Changing a nanobody against a TusA family sulfurtransferase

The target is a sulfurtransferase TusA family protein from Natrialbaceae.

Target sequence: MTDARNPDVTIDSRDASCPGPLIDLIGKVKGLDAGTVVELQPTERNSTTDVPEWLEEAGYDLVDIEERNEYWSIYLEVN

Starting nanobody, numbered sequentially along the chain: EVQLQASGGGFVQPGGSLRLSCAASGATFENSAMGWFRQAPGKEREFVSAIFSGLARPHYYADSVKGRFTISRDNSKNTVYLQMNSLRAEDTATYYCAWIPYGPDPDEYPYWGQGTQVTVSS

Computed backbone of the complex, before any changes:
């Protein structure tokens, strides 16, 4: 088991505008094993709403959202 | 079997309009996104617009097309449309329709249609 602050996979979406971070996430999570903790790094505030909403729709677990200096870290777990 | 048929491309002068259509079969909108990507010669494929199922804000646009392009869907025809207005030379590309499933079936993967060419030139 990986701590939320030590993710197994990090998706750097800091150069992408919405919905790029969400599209990156969708494309990468289907191949991951259950229990994998993923960190997604968007720069737009809208992602802090859209990504959790999508996680609930798709059946993934939101672990945490941390605001950083110029981006957010959104942590989710593949179940 | 998933099939996506894109149509509506062509030649147009700057400032003109085109409407792209993407008719889908074997793919459902539930738990998925449908939309458009484009690729110009020598460039990477880039996102244009999409409709996401299940989100409160379902319509998305790349910054470069906001205010000029409008995505819509006709559920009865399982077809997604992209209305492209105020076209510019920079919009010249092959446009691809895509279906991006995010439902629970692990064997459902993204599918890409055949491209349709859009050329904007004076």
């Amino acid at each position: 088991m990986t701590d939320a602050r030590n993710p197994d996979v990090t998706i750097d979406s800091r150069d992408a505008s919405c919905p790029g971070p969400l599209i990156d996430l969708i494309g990468k999570v289907k191949g991951l094993d259950a229990g994998t903790v993923v960190e997604l790094q968007p720069t737009e505030r809208n992602s802090t709403t859209d990504v959790p909403e999508w996680l609930e729709e798709a059946g993934y677990d939101l672990v945490d959202i941390e605001e950083r200096n110029e981006y957010w870290s959104i942590y989710l777990e593949v179940n | 079997e998933v099939q996506l048929q894109a149509s509506g491309g062509g030649f147009v002068q700057p400032g003109g309009s085109l409407r792209l259509s993407c008719a889908a079969s074997g793919a459902t909108f539930e738990n998925s996104a449908m939309g458009w990507f484009r690729q110009a010669p020598g460039k990477e494929r880039e996102f244009v617009s999409a409709i996401f199922s299940g989100l409160a804000r379902p319509h998305y646009y790349a910054d470069s097309v906001k205010g000029r392009f409008t995505i819509s869907r006709d559920n009865s025809k399982n077809t997604v449309y992209l209305q492209m207005n105020s076209l510019r030379a920079e919009d010249t590309a092959t446009y691809y329709c895509a279906w991006i499933p995010y439902g629970p079936d692990p064997d459902e993967y993204p599918y890409w249609g055949q491209g349709t060419q859009v050329t904007v030139s004076s």

None of these binders has been made or tested, so every structure and every effect on binding is a computed prediction.

How does Y102F, in the binder's CDR3, affect the favourability of binding? Prediction: it goes down. In the starting design, our first template, Y102 rests against the target's I26, W54 and A58, a largely nonpolar patch that suits an aromatic ring. Phenylalanine keeps the ring and drops only the hydroxyl, yet the complex can no longer be modelled reliably. The polar tip may matter, although the contacts show no hydrogen bond that would explain why.

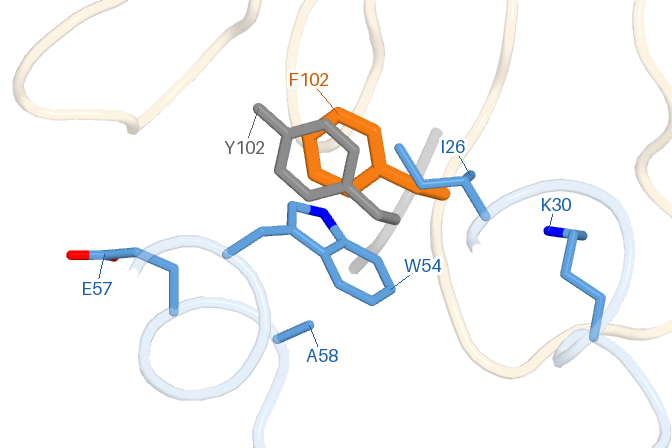
Y102F beside the target's I26, K30, W54, E57 and A58, with the old side chain in gray, the new one in orange and target residues in blue. Dashes in these pictures mark polar contacts in a single prediction; the description keeps to bonds found in a majority of the models.

What consequence does G54L, in CDR2, have for binding? Prediction: binding becomes weaker. The binder's G54 only grazes the target's E53 and E57, and with leucine there the binder finds no dependable placement. Glycine needs little room and allows backbone angles that other residues resist, so either property could be what the loop misses.

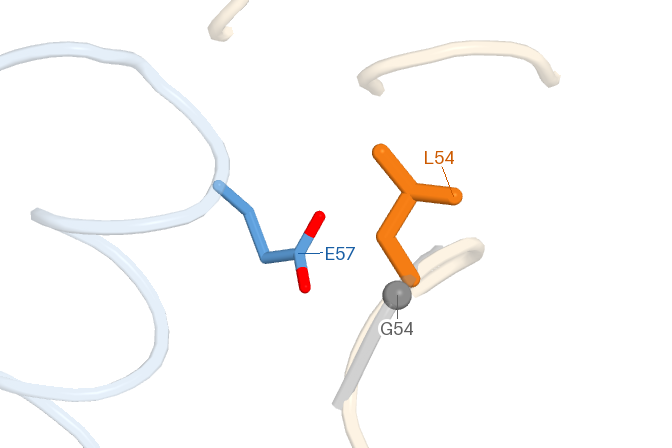
G54L, shown with the target's E57.

True or false: G54N strengthens binding to the target. Prediction: false; binding gets weaker. Asparagine is polar and could in principle donate a hydrogen bond to the glutamates that the glycine skirts. The modelled arrangement is uncertain, however, which suggests that a better chemical match to those neighbours is not enough.

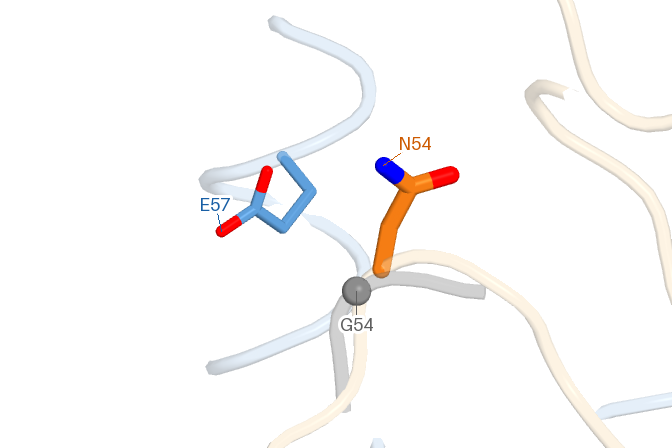
G54N and the target's E57.

Does Y102W leave the target bound more firmly than the template does? Prediction: no, about as firmly. Tryptophan covers the same target residues as tyrosine, I26, W54 and A58, while elsewhere the binder's N31 loses its hydrogen bond to the target's E57. Both side chains pair a large ring with a polar group, which may be why they perform alike. The template keeps tyrosine.

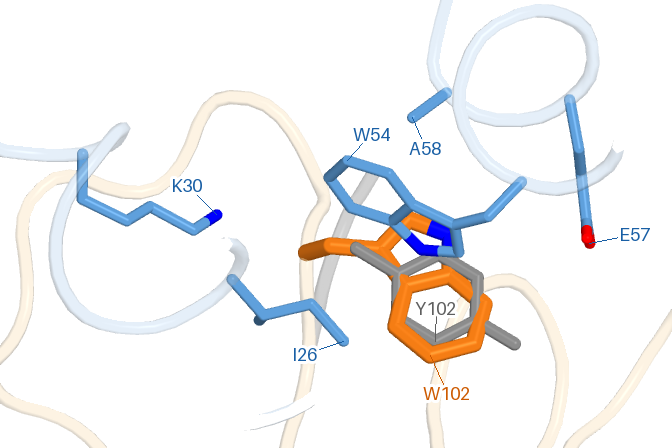
Y102W among the target's I26, K30, W54, E57 and A58.

How is the favourability of binding affected by G54F? Prediction: it goes down. A bulky ring replaces the glycine at the edge of the target's E53 and E57, and no trustworthy complex emerges. An aromatic side chain thus seems no more welcome at this point in CDR2 than an aliphatic or polar one.

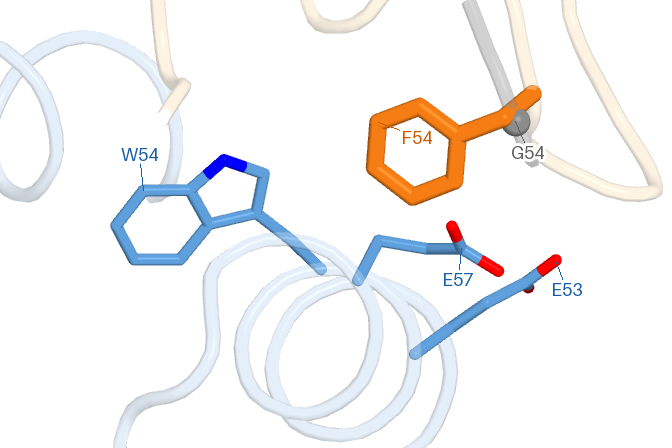
G54F near the target's E53, W54 and E57.

What does N31Y, in CDR1, do to binding? Prediction: very little; binding is essentially unchanged. The binder's N31 forms a hydrogen bond with the target's E57, whereas tyrosine leans against that glutamate instead. The added surface contact plausibly makes up for the missing bond. With nothing gained overall, asparagine stays in the template.

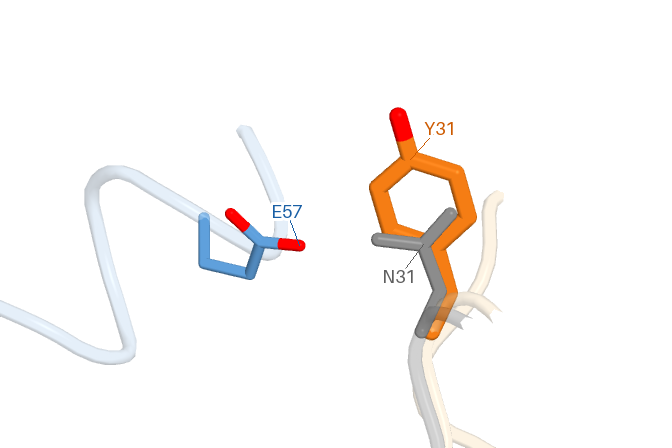
N31Y next to the target's E57.

True or false: G54A strengthens binding. Prediction: false; binding gets weaker. Alanine adds just a methyl group where the glycine brushes the target's E53 and E57, and even this leaves the binder's placement in doubt. So small an addition points to a very tight space, or to a backbone shape that favors glycine.

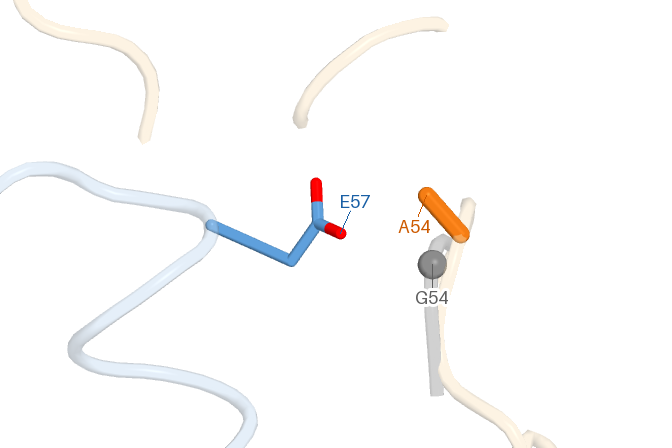
G54A with the target's E57 alongside.

Is the target held more firmly with Y102I than with the template? Prediction: no, less firmly. Isoleucine is hydrophobic, like the patch of target I26, W54 and A58 that tyrosine covers, but it is shorter, branched and without a polar group. No reliable complex is obtained, so nonpolar character alone appears insufficient here.

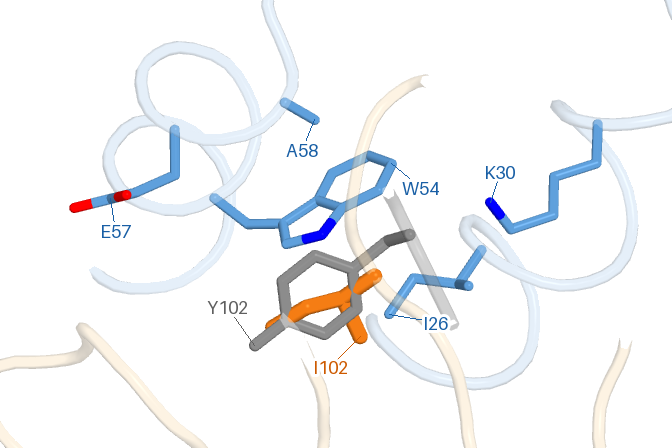
Y102I, drawn with the target's I26, K30, W54, E57 and A58.

What happens to the favourability of binding with G54T? Prediction: it goes down. Threonine brings a hydroxyl that might suit the target's nearby E53 and E57, but it also branches right beside the backbone and restricts its angles. The modelled binding arrangement is again unreliable, consistent with a loop that needs glycine's smallness or freedom.

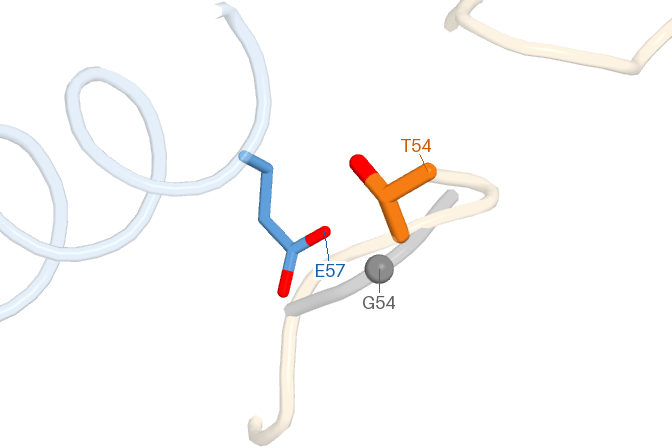
G54T beside the target's E57.

What consequence does I100L, in CDR3, have for binding? Prediction: binding becomes stronger. The binder's I100 makes only glancing contact with the target's I26, while leucine settles against both I23 and I26. The two side chains are isomers, but leucine branches farther from the backbone, which probably lets it reach this hydrophobic helix face better. The binder's F52 also gains contact with the target's W54, and its Y109 with the target's K30. I100L joins the template.

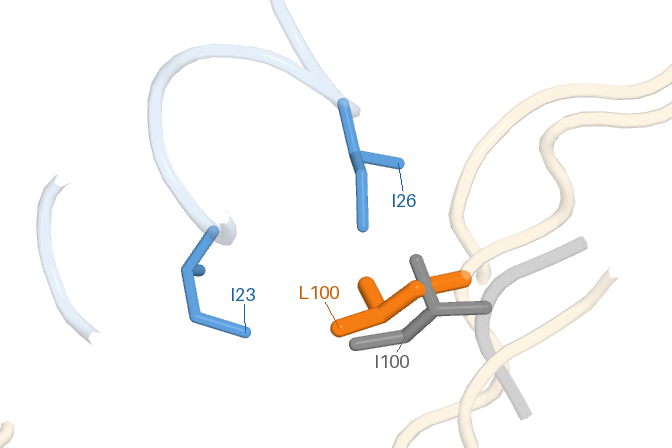
I100L facing the target's I23 and I26.

True or false: P110L, in CDR3, strengthens binding. Prediction: true, binding improves. The proline lies just within reach of the target's G27, and leucine has no lasting contact with the target, so the benefit seems indirect. Removing proline's backbone constraint may let CDR3 settle differently. The backbone of the binder's P101 now hydrogen-bonds to the target's K30, its P104 forms a backbone-to-backbone bond with the target's G31, and its Y102 reaches the target's E57. In exchange, the binder's F37, F52 and Y60 lose touch with the target's I23, W54 and C18, respectively. P110L is carried forward.

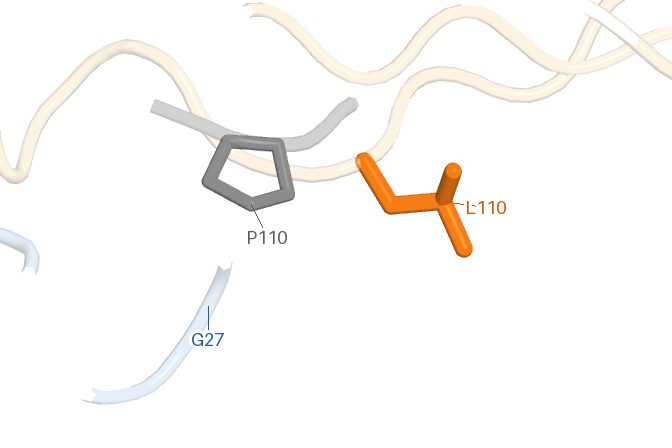
P110L and the target's G27.

Does E108D, also in CDR3, leave the target bound more firmly than the template does? Prediction: yes, more firmly. Aspartate keeps the negative charge on a shorter side chain, and either residue hydrogen-bonds through its backbone to the target's K30. Farther away, the binder's framework Y60 regains contact with the target's C18. The local contacts do not explain the gain. The template now carries I100L+E108D+P110L.

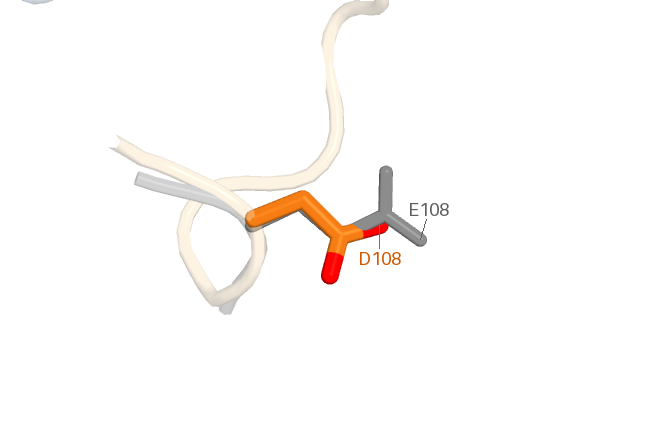
E108D, with no target residue close enough to be drawn.

How is the favourability of binding affected by R57Y, in CDR2? Prediction: it goes down sharply. The binder's R57 forms a salt bridge with the target's D50 in the starting design, but in the current template it only skims N46 and D50. Tyrosine makes no persistent contact, and losses appear elsewhere: the binder's N31 gives up its bond to the backbone of target E57, P106 leaves target G31, and D108 loses its bond to target K30. A positive charge near this acidic surface may matter more than the light contact suggests.

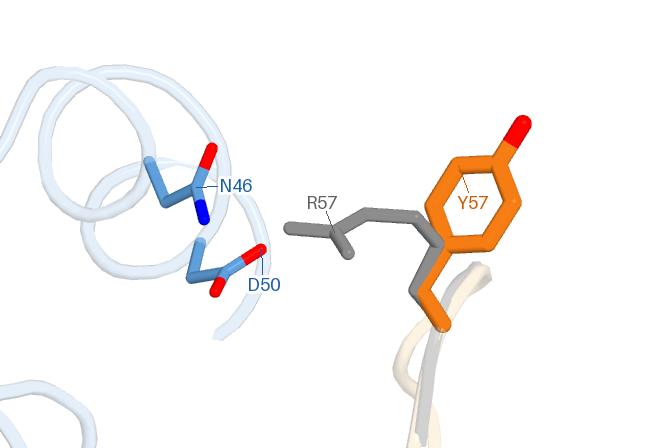
R57Y near the target's N46 and D50.

What consequence does G54R have for binding? Prediction: binding becomes much weaker. Where glycine hardly meets the target's E57, arginine lies against it and forms a salt bridge, and the binder's R57 comes to rest on the target's N46. But the binder's N31 loses its hydrogen bonds to both the side chain and the backbone of E57. Given the other results at binder position 54, the likelier root problem is giving up glycine, a cost that an attractive charge pair does not repay.

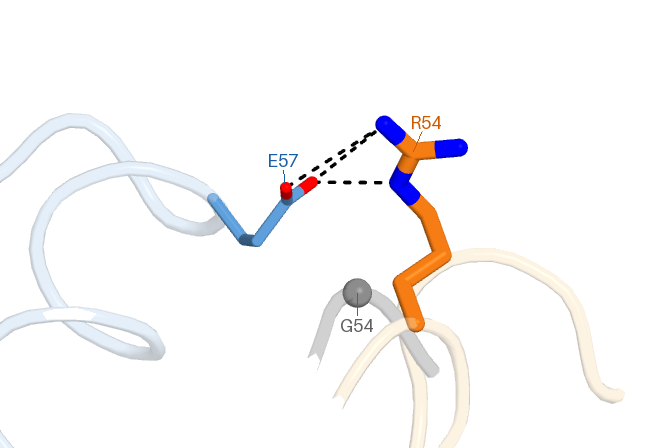
G54R alongside the target's E57.

True or false: Y102V strengthens binding. Prediction: false; binding gets much weaker. In this template the tyrosine spans the target's I26, W54, E57 and A58. Valine is presumably too short to cover that surface and has no polar group, and the complex cannot be modelled with any certainty.

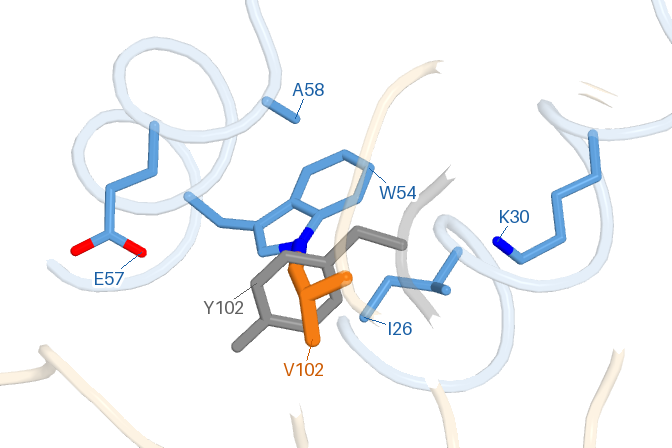
Y102V with the target's I26, K30, W54, E57 and A58.

Does L100I hold the target more firmly than the template does? Prediction: no, less firmly. Returning to isoleucine keeps the contact with the target's I26 but gives up I23, and the binder's D108 loses its backbone bond to the target's K30. The preference for leucine therefore survives the other CDR3 changes, supporting the idea that side-chain shape matters here.

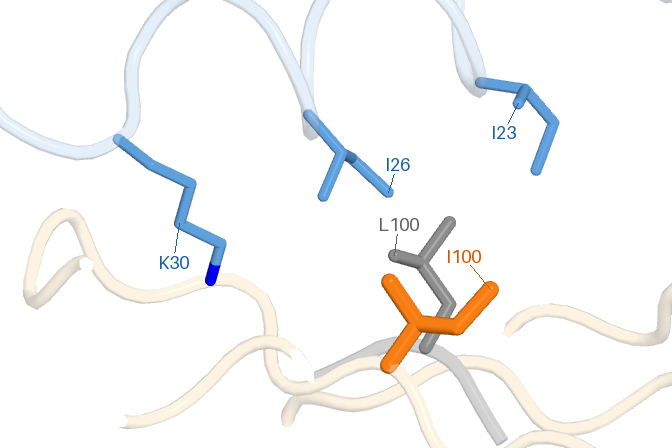
L100I by the target's I23, I26 and K30.

How does R57D affect the favourability of binding? Prediction: it goes down sharply. The change puts a negative charge where arginine approaches the target's N46 and D50, and no credible placement of the binder is found. Repulsion from D50 may contribute, but since neutral tyrosine also fares badly, losing arginine's charge or reach is the simpler shared explanation.

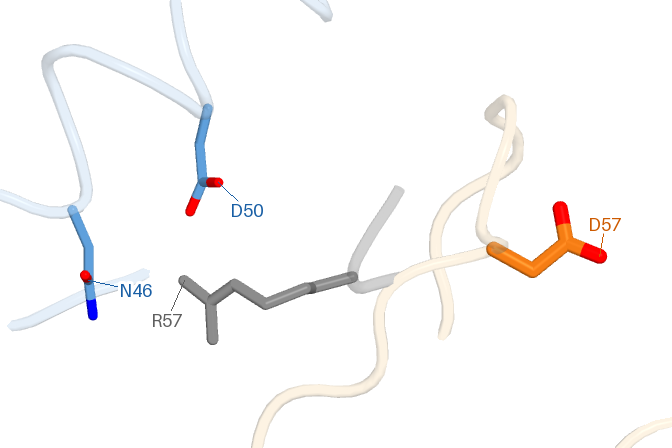
R57D, laid onto the earlier design's pose, with the target's N46 and D50.

What does F52M, in CDR2, do to binding? Prediction: binding becomes weaker. The binder's F52 nestles among the target's P19, L22, I23 and I26, while methionine retains only L22 and I26. The binder's Y60 also trades contact with the target's C18 for L22. A slim, flexible chain seems to fill this broad hydrophobic site less well than a flat ring, so phenylalanine stays.

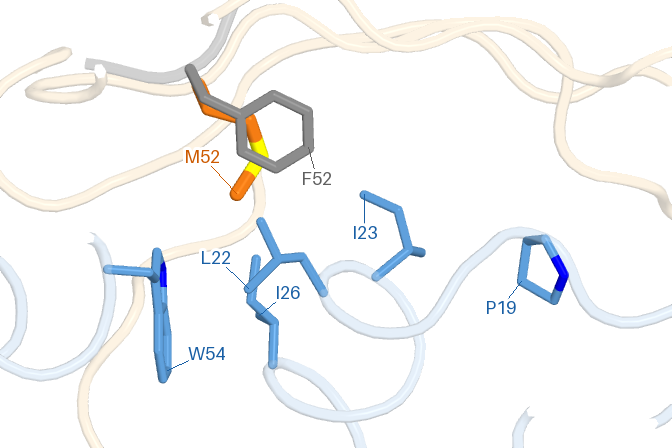
F52M amid the target's P19, L22, I23, I26 and W54.

The best design overall is the template with I100L+E108D+P110L. It is predicted to bind far better than the starting nanobody, though its modelled interface is only moderately certain.

Final sequence: EVQLQASGGGFVQPGGSLRLSCAASGATFENSAMGWFRQAPGKEREFVSAIFSGLARPHYYADSVKGRFTISRDNSKNTVYLQMNSLRAEDTATYYCAWLPYGPDPDDYLYWGQGTQVTVSS

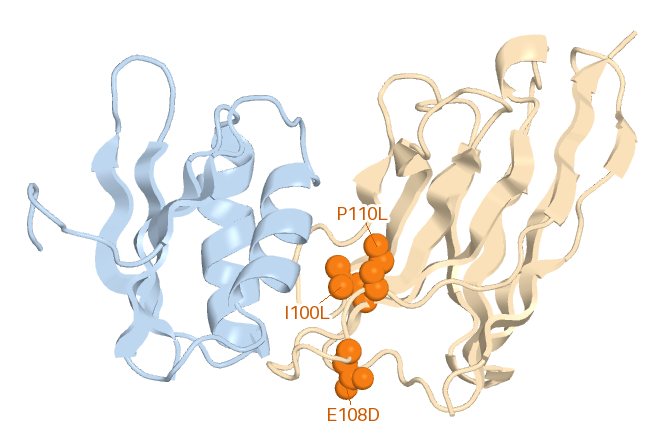
The whole final complex, with the target in pale blue, the binder in pale orange and the side chains that differ from the start as orange spheres.

What, then, does this target want from a binder? The predictions favor close, well-shaped cover of the hydrophobic surface formed by its P19, L22, I23, I26, W54 and A58. On the binder, that means phenylalanine rather than methionine at 52, leucine rather than isoleucine at 100, and a large aromatic with a polar group, tyrosine or tryptophan, at 102. The binder's F47, L55 and Y60 extend this cover, with Y60 also hydrogen-bonding to the target's D50, although no step tests them.

Around that core, the predictions favor a CDR3 whose backbone can hydrogen-bond to the target's K30 and G31, with aspartate at binder position 108 and leucine at 110 apparently helping indirectly. Facing the target's acidic D50, E53 and E57, they favor keeping the binder's R57 and G54, while binder position 31 accepts asparagine or tyrosine. The changes to avoid are adding a side chain at binder position 54, even one that forms a salt bridge, replacing R57 with tyrosine or aspartate, and putting a purely nonpolar residue at 102.